Side-chain choices in a minibinder against a WxL domain-containing protein

The target was a WxL domain-containing protein from Lactiplantibacillus plantarum.

Target sequence: MTIPPLTIKSSSTAVNLSVSDLAALTSDSDAVNWLVKQAGVVATNPSNANDTMTYHASESGLVALFKGLADNQSTTVHIYATSASGLTSDKIALQVTKLAGTLSFGQLTTNMSFGDLKVPLTPQVYQPTNPLAISVTDTRATGAKWYLYVSATPLTSTTVSGRTLKGDLVYRDGSAQTVLTNQATLVQQGQKVAGTTDTVVTDDWSTTKGIGLSAQPGIYADTYQGTLSWTLSDTPDK

Starting binder sequence: MNLDEKELLKKQLEAIFEFKKLAKKSKKDYLEKTYKFKDKNGNEIKLVAERRGDKPKFRYYKKQFVEIKL

Modelled complex:
Amino acid sequence: MTIPPLTIKSSSTAVNLSVSDLAALTSDSDAVNWLVKQAGVVATNPSNANDTMTYHASESGLVALFKGLADNQSTTVHIYATSASGLTSDKIALQVTKLAGTLSFGQLTTNMSFGDLKVPLTPQVYQPTNPLAISVTDTRATGAKWYLYVSATPLTSTTVSGRTLKGDLVYRDGSAQTVLTNQATLVQQGQKVAGTTDTVVTDDWSTTKGIGLSAQPGIYADTYQGTLSWTLSDTPDK
Amino acid sequence: MNLDEKELLKKQLEAIFEFKKLAKKSKKDYLEKTYKFKDKNGNEIKLVAERRGDKPKFRYYKKQFVEIKL
Repeated sequence: MTIPPLTIKSSSTAVNLSVSDLAALTSDSDAVNWLVKQAGVVATNPSNANDTMTYHASESGLVALFKGLADNQSTTVHIYATSASGLTSDKIALQVTKLAGTLSFGQLTTNMSFGDLKVPLTPQVYQPTNPLAISVTDTRATGAKWYLYVSATPLTSTTVSGRTLKGDLVYRDGSAQTVLTNQATLVQQGQKVAGTTDTVVTDDWSTTKGIGLSAQPGIYADTYQGTLSWTLSDTPDK
Repeated sequence: MNLDEKELLKKQLEAIFEFKKLAKKSKKDYLEKTYKFKDKNGNEIKLVAERRGDKPKFRYYKKQFVEIKL
């Protein structure tokens, strides 16, 4: 009577390696454990269900191998198990594909409203009244930089042709206030941090930071509209 | 067509790869191409890819409507 060998199977034969996944792999054993988990690799001893498994790769230097891949390049890694009872499994071939990182908008609330305002008696800066979310999603390598800009059209009447609002959209940052025009204004810059993919720019907006309406006395009561254009860039202007 | 976040990421990667390939083949001093997508909410995102010299640059644009009632 012979003892059956270990069995080995996986849920998938292909896995994707993100920039964040690779950055978290500090040893070859980390790489093996990650791959076993991602592909759903399971080895069993059919003669002893309590036998415990240790997983290995046939290839050495896995972290260096993965770091050397070009964007969207694949390599094959062979995984096998050894058991506490002294058995060894067959090898299972897994394809690992290195993904490129990207920069993109996450959330951007499409409308900005200031509610029902009254024409001011003195110069005022009003705040938006609706909830706003503007965020940046970044899956690039740690240290990659991004820049967020805004520009604005004039605020024009919806009822009277040629009427523009006596006031401006502004960006405030503490005591600094910049009138928004058709020229880009830098709102925020950032840098990819390990383990973080999203930055919500609007989370620190307050009465002293963010978009406001600088309104003057003498505005005609009316409805006005305009557009903010948001630009997310991987390089600075200039 | 409105895209969820995973589909939008895939389309952006395809556009970036396409542009890098075009920029590598082109002998022009300057190359620019614009790609347009819609997110899951139907909002337009515009990706402008440009290359002058040897490094491509990518910029994304999104519009926000502002209404003021007085």

All structures and outcomes described here were computed, and none was measured in the laboratory.

1. The first mutation, K62R, fell in the binder's third strand, where Lys62 lay against target Phe105 and Leu108 and paired its backbone with that of Trp230. The mutant was predicted to improve binding over the starting design and became the incumbent, the design on which further mutations were made. Arginine kept the same partners, while binder Tyr60 gained contact with target Leu232 and packing shifted around target Thr110. The benefit may have come from these nearby adjustments.

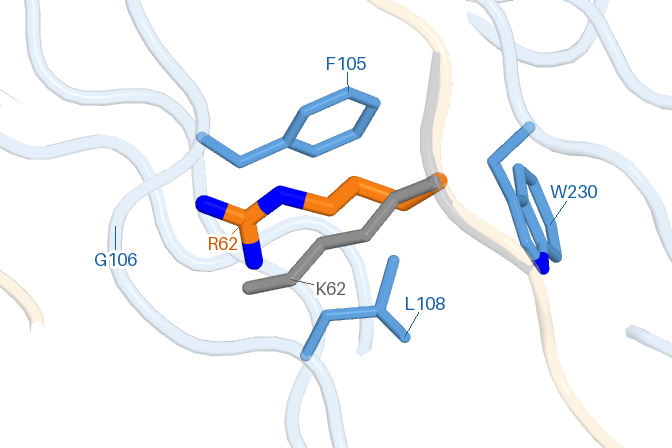
K62R with target Phe105, Leu108 and Trp230; in the close-ups the old side chain is gray, the new one orange and target residues blue. Here and below, any dashes link polar atoms that lie close in one sampled model; the text counts only contacts that most of the models share.

2. F58Q replaced a third-strand phenylalanine whose backbone was hydrogen-bonded to target Asp234. Affinity was expected to be greatly reduced, and the mutation was dropped. Glutamine preserved those bonds, although binder Tyr60 traded target Leu232 for Ser104. The contacts offered no clear explanation for so large a loss.

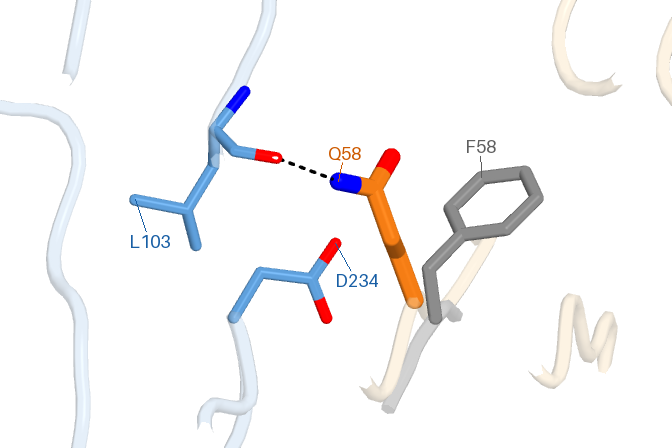
F58Q with target Leu103 and Asp234.

3. Q64I altered the middle of the third strand. Gln64 had touched target Thr110, Met112, Leu228 and Trp230, with side-chain hydrogen bonds to Trp230 and the Thr109 backbone. The change was predicted to impair binding severely, so glutamine stayed. Isoleucine kept the backbone pairing with target Leu228 and found new neighbours, including Leu108 and Leu132, but its side chain could form no hydrogen bonds. Nonpolar packing probably could not compensate for leaving the target's polar groups without a partner.

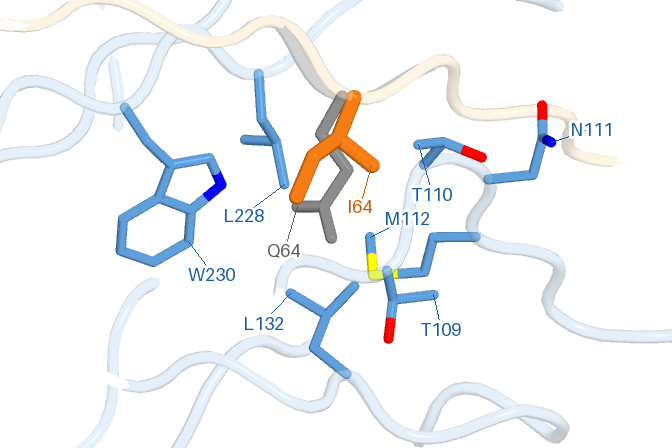
Q64I with target Thr109, Thr110, Leu132, Leu228 and Trp230.

4. In the binder's first helix, F17K removed a ring that rested on target Asn72. Predicted binding was essentially unchanged, and the incumbent stood. Lysine made no lasting contact with the target, which suggested that the ring had contributed little in this design.

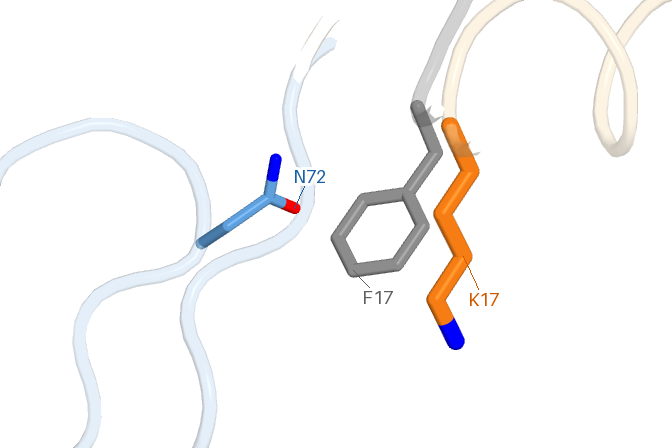
F17K with target Asn72.

5. V66N changed a third-strand valine that nestled among target Met112, Phe114, Leu169 and Leu228, with its backbone bonded to Gly226. The mutation was expected to reduce affinity sharply and was discarded. Asparagine added a hydrogen bond to the target's Gly226 backbone but kept only Met112 among those hydrophobic partners. A polar amide was apparently a poor occupant of this oily pocket, even with a bond to offer.

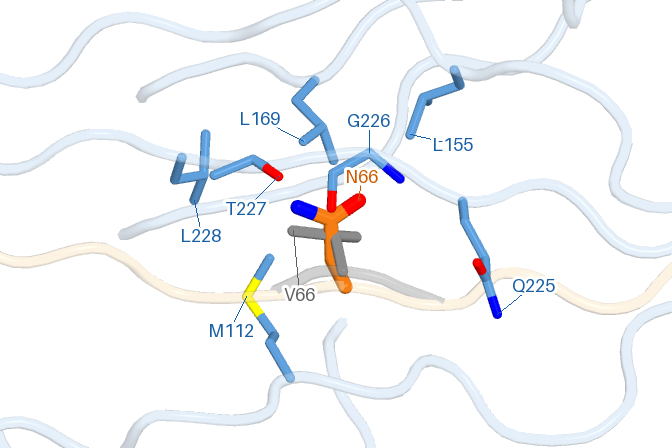
V66N with target Met112, Leu169, Gly226 and Leu228.

6. E5R+F58W+K69T combined a first-helix mutation with two in the third strand. Binder Glu5 had grazed target Gly106, binder Phe58 had bonded through its backbone to target Asp234, and binder Lys69 had formed a salt bridge with target Asp116 and a backbone bond with Leu117. Together they were predicted to impair binding greatly, and none was kept. Arg5 gained hydrogen bonds to target Gly106 and Thr137, Trp58 lost the bonds to target Asp234, and Thr69 exchanged the salt bridge for a hydrogen bond to target Thr223. The bulky tryptophan may have displaced the strand, but its effect could not be separated from the others.

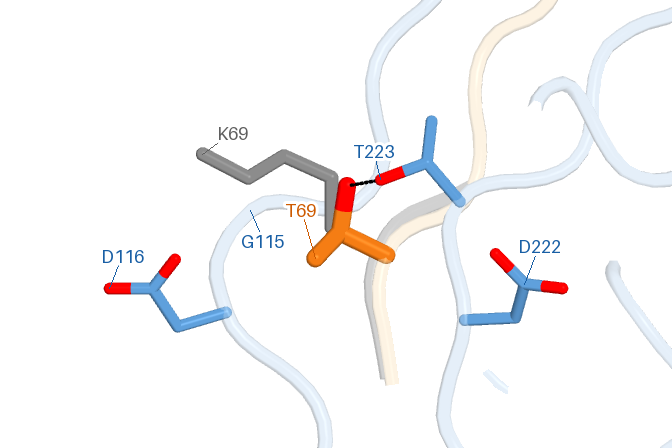
K69T with target Gly115, Asp116, Asp222 and Thr223.

7. L70R changed the binder's last residue, which had pressed against target Leu117, Val119 and Ile219 and paired with the Asp222 backbone. It was expected to reduce affinity, and leucine was retained. Arginine touched only target Asp222, giving up both the hydrophobic contacts and the backbone bond. A charged side chain seemed less able to pin the strand's end to this nonpolar patch.

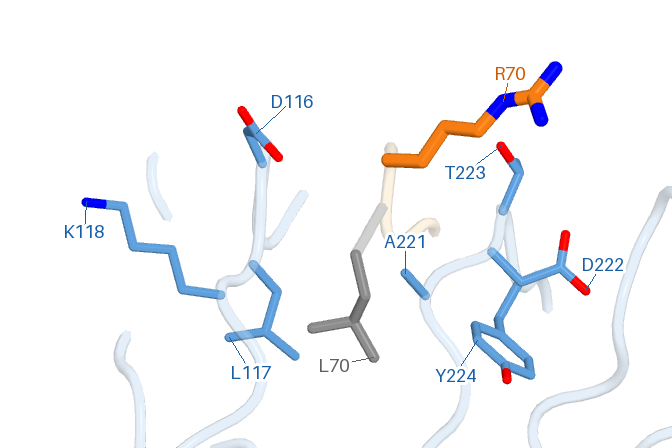
L70R with target Leu117, Asp222 and Tyr224.

8. Y61Q replaced a third-strand tyrosine that leaned on target Thr231. The mutant was predicted to bind about as well as the incumbent and was not adopted. Glutamine maintained the contact and added a hydrogen bond to the same threonine. The ring therefore appeared dispensable, and the new bond may merely have replaced one with water.

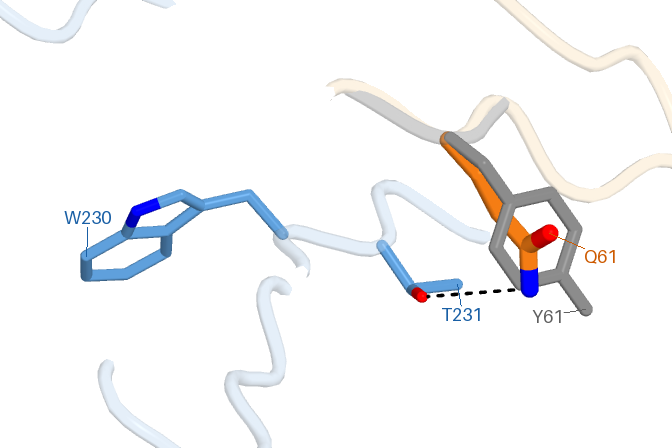
Y61Q with target Trp230 and Thr231.

9. K57R+I68V+L70D altered both ends of the third strand. Binder Lys57 had touched target Thr235; binder Ile68 had sat among target Phe114, Leu155, Leu165 and Leu213; and binder Leu70 had covered target Leu117, Val119 and Ile219. The combination was predicted to impair binding and was set aside. Arg57 and Val68 kept their predecessors' partners, whereas Asp70 lost target Val119 and Ile219 while adding a hydrogen bond to the Asp222 backbone. Given L70R, the loss of leucine was the likeliest cause, although the smaller valine might also have filled its pocket less well.

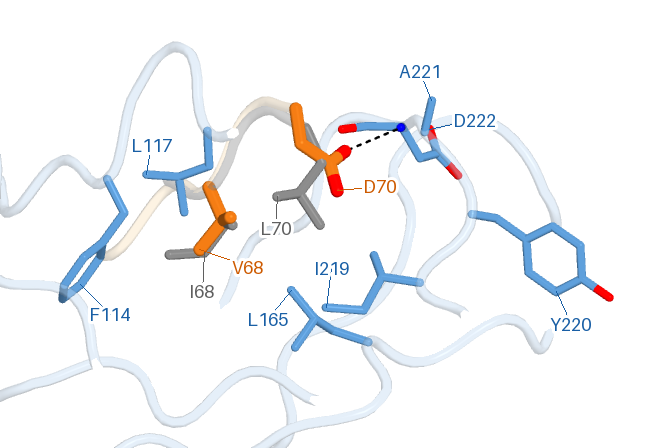
I68V+L70D with target Phe114, Leu117, Leu165, Ile219 and Asp222.

10. N43D+R59V+R62G spanned two binder strands. In the second, Asn43 had only brushed target Thr110; in the third, Arg59 had met target Thr231 and Ser233, and binder Arg62 had lain across target Phe105 and Leu108. A large reduction in affinity was expected, so the incumbent remained. Asp43 hydrogen-bonded to target Thr110, but binder Val59 lost target Thr231, and binder Gly62 retained only its backbone bond to target Trp230. Glycine plausibly removed useful packing and loosened the strand, though it was never tested alone.

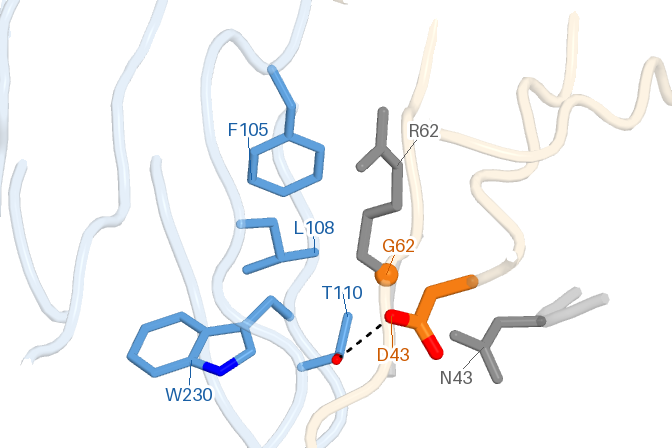
R62G+N43D with target Phe105, Leu108, Thr110 and Trp230.

11. E67Y replaced a third-strand glutamate that touched target Thr223 and shared a backbone bond with Met112. Expected affinity hardly moved, and glutamate stayed. Tyrosine kept the backbone bond but rested on target Asn111 instead of Thr223. The backbone seemed to matter more here than the side chain's charge or shape.

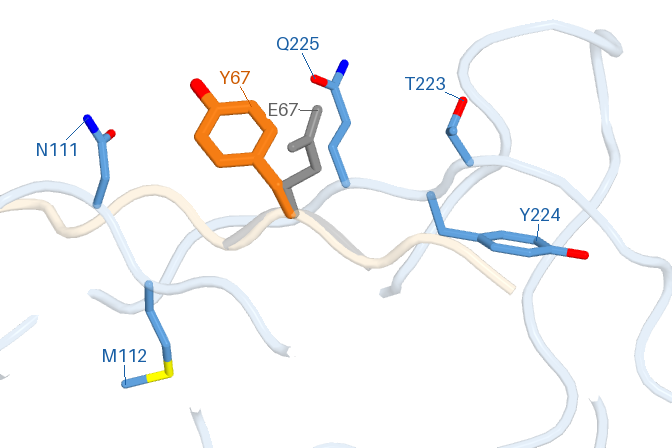
E67Y with target Asn111, Met112 and Thr223.

12. F58T returned to the binder phenylalanine whose backbone bonded to target Asp234. The substitution was predicted to impair binding and was not carried forward. Like glutamine, threonine preserved those bonds while binder Tyr60 lost touch with target Leu232. The direct contacts again left the result unexplained; the phenyl ring may have helped to position this end of the strand.

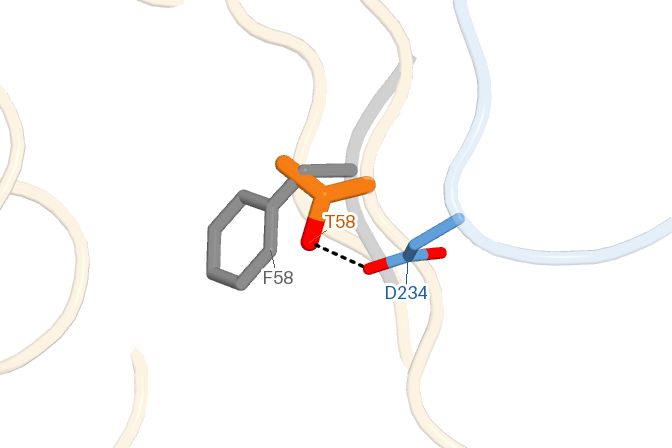
F58T with target Asp234.

13. V66H placed histidine where the binder's valine had been surrounded by target Met112, Phe114, Leu169 and Leu228. Binding was predicted to be heavily impaired, and valine was kept. Histidine held the backbone bond to target Gly226 and most of the packing, adding Gly226 and Thr227 as neighbours but losing Phe114. Taken with V66N, this suggested that the pocket needed a compact, nonpolar occupant more than it needed additional contacts.

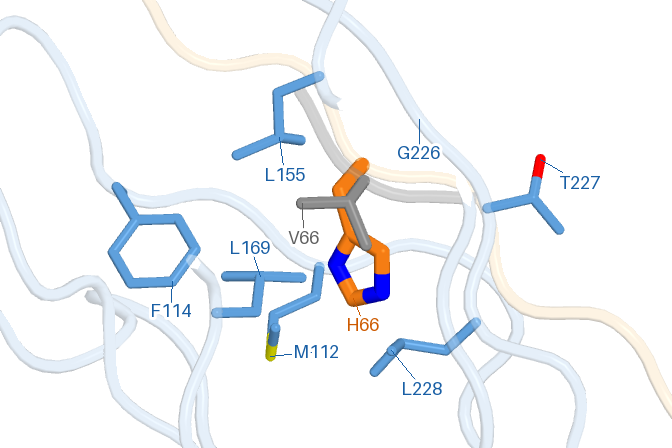
V66H with target Met112, Phe114, Leu169 and Leu228.

14. L9Q+K40E+Y60F changed three parts of the binder. Leu9 in the first helix had skimmed target Thr102 and Ser104, while the binder's loop residue Lys40 had no stable target partner. Tyr60 in the third strand had contacted target Leu103, Phe105 and Leu232 and hydrogen-bonded to the Leu103 backbone. The set was expected to enhance affinity, and all three mutations entered the incumbent. Gln9 formed hydrogen bonds with target Ser104 and the Phe105 backbone. Phe60 gave up the hydroxyl's bond but kept the packing and added target Ser104, and binder Glu40 stayed off the interface. Either the helix's new bonds or the reseated ring could have helped, but no mutant isolated them.

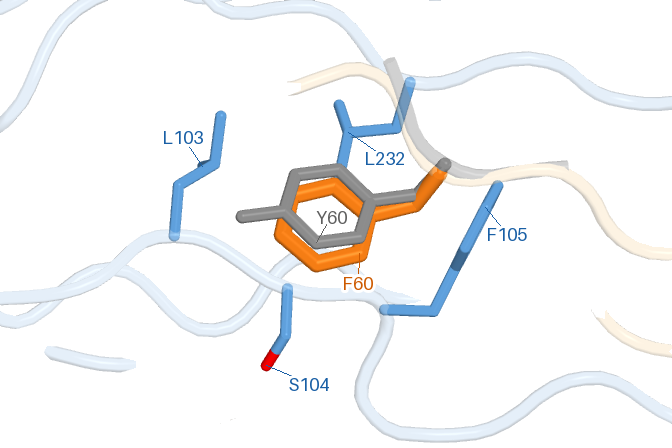
Y60F with target Leu103, Ser104, Phe105 and Leu232.

15. Q64S shortened the binder glutamine that touched target Thr110, Met112, Leu228 and Trp230 and hydrogen-bonded to Trp230 and the Thr109 backbone. No appreciable change in binding was predicted, and the incumbent held. Serine lost the packing against target Met112 and Trp230 yet reproduced the hydrogen bonds. Set beside Q64I, this implied that satisfying the polar groups mattered more than filling the space.

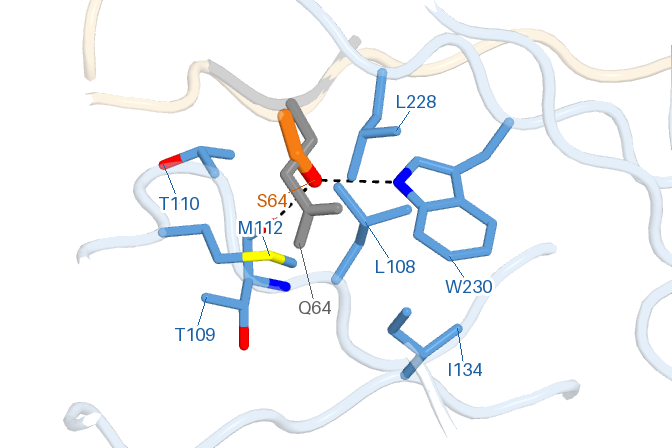
Q64S with target Thr109, Thr110, Met112, Leu228 and Trp230.

16. E67A trimmed the binder glutamate that lay against target Thr223 and paired with the Met112 backbone. Affinity was expected to stay about level, and the mutation was not taken up. Alanine retained only the backbone bond. With both a large ring and a methyl group tolerated, this side chain appeared to contribute little.

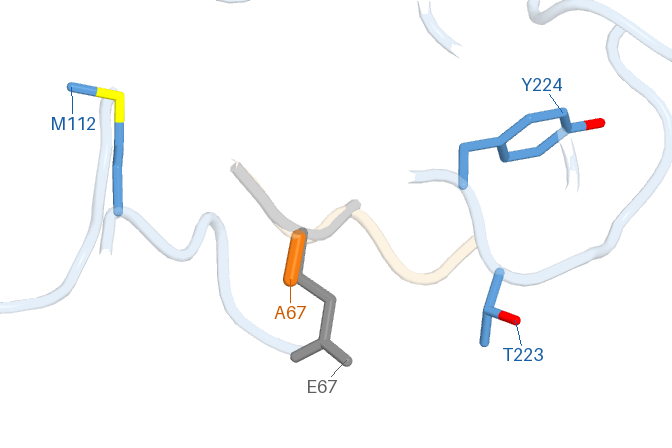
E67A with target Met112, Thr223 and Tyr224.

17. D39N+F60L+Q64Y joined a first-strand mutation to two in the third strand. Binder Asp39 had made glancing contact with target Thr110; binder Phe60 had covered target Leu103, Ser104, Phe105 and Leu232; and binder Gln64 had bonded to target Thr109 and Trp230. These mutations were predicted to impair binding severely and were rejected. Asn39 had no persistent contact, and Leu60 lost its packing against target Leu103 and Leu232. Tyr64 still bonded to the target's Thr109 backbone but no longer to Trp230. That loss echoed Q64I, although reduced packing at position 60 may have shared the blame.

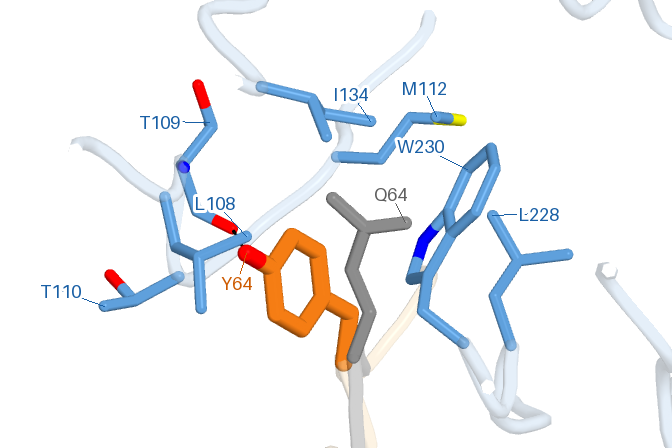
Q64Y with target Leu108, Thr109, Thr110, Leu228 and Trp230.

18. L13E replaced a first-helix leucine that touched only target Thr102. It was expected to enhance affinity, and the mutant became the incumbent. Glutamate kept that contact, reached target Ser18, Val19 and Leu99, and hydrogen-bonded to the Val19 backbone. Nearby, binder Lys10 gained contact with target Asn16 and Ser18, including a bond to the Asn16 backbone, while binder Phe60 lost its packing against target Leu232. By accepting a hydrogen bond that leucine could not, the carboxylate probably helped seat the helix on a wider patch of the target.

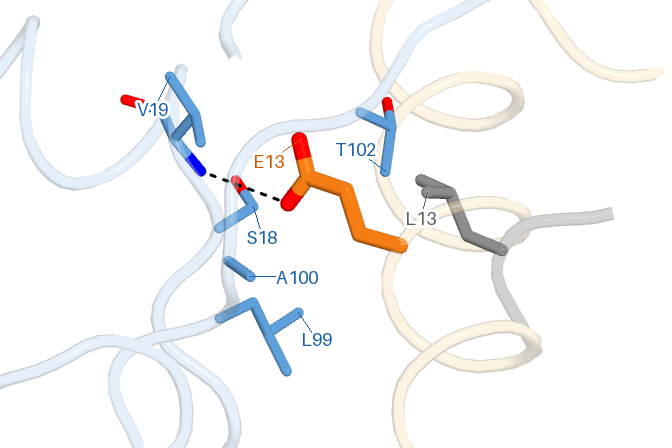
L13E with target Ser18, Val19, Leu99 and Thr102.

The best design overall carried L9Q+L13E+K40E+Y60F+K62R. Together these mutations were predicted to improve binding greatly over the start, and the interface was modelled with confidence.

Final binder sequence: MNLDEKELQKKQEEAIFEFKKLAKKSKKDYLEKTYKFKDENGNEIKLVAERRGDKPKFRFYRKQFVEIKL

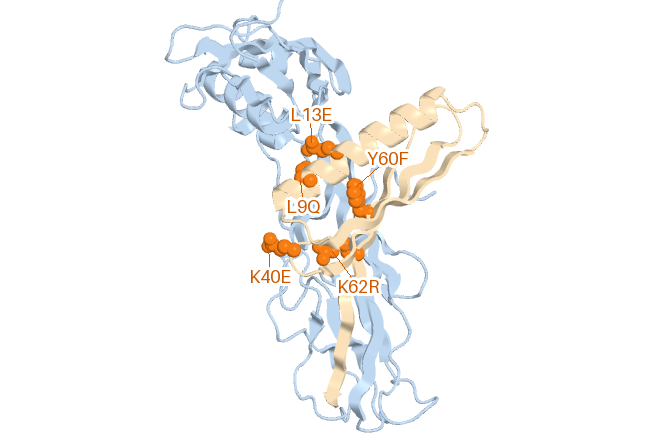
The final complex, with the target pale blue, the binder pale orange and side chains that differ from the start as orange spheres.

The predictions favored a binder whose third strand paired its backbone with the target's, from binder Phe58 at target Asp234 to binder Leu70 at target Asp222. Binder Val66, Ile68 and Leu70 supplied nonpolar side chains to hydrophobic parts of the target. Position 64 instead favored a side chain able to hydrogen-bond to both target Trp230 and the Thr109 backbone, as glutamine and serine did. Phenylalanine fared best at 58 and arginine at 62, while phenylalanine at 60 belonged to a favorable combination.

On the binder's first helix, the predictions favored polar side chains that bonded to the target: glutamate at 13 and, less certainly, glutamine at 9. Binder positions 61 and 67 tolerated the substitutions tried, as did 17, although it was tested before the helix gained its wider contacts. The changes to avoid were polar residues at 66, charges at 70, glutamine or threonine at 58 and a nonpolar side chain at 64. Tryptophan at 58, leucine at 60, glycine at 62 and tyrosine at 64 also warranted caution, having appeared only in combinations predicted to impair binding.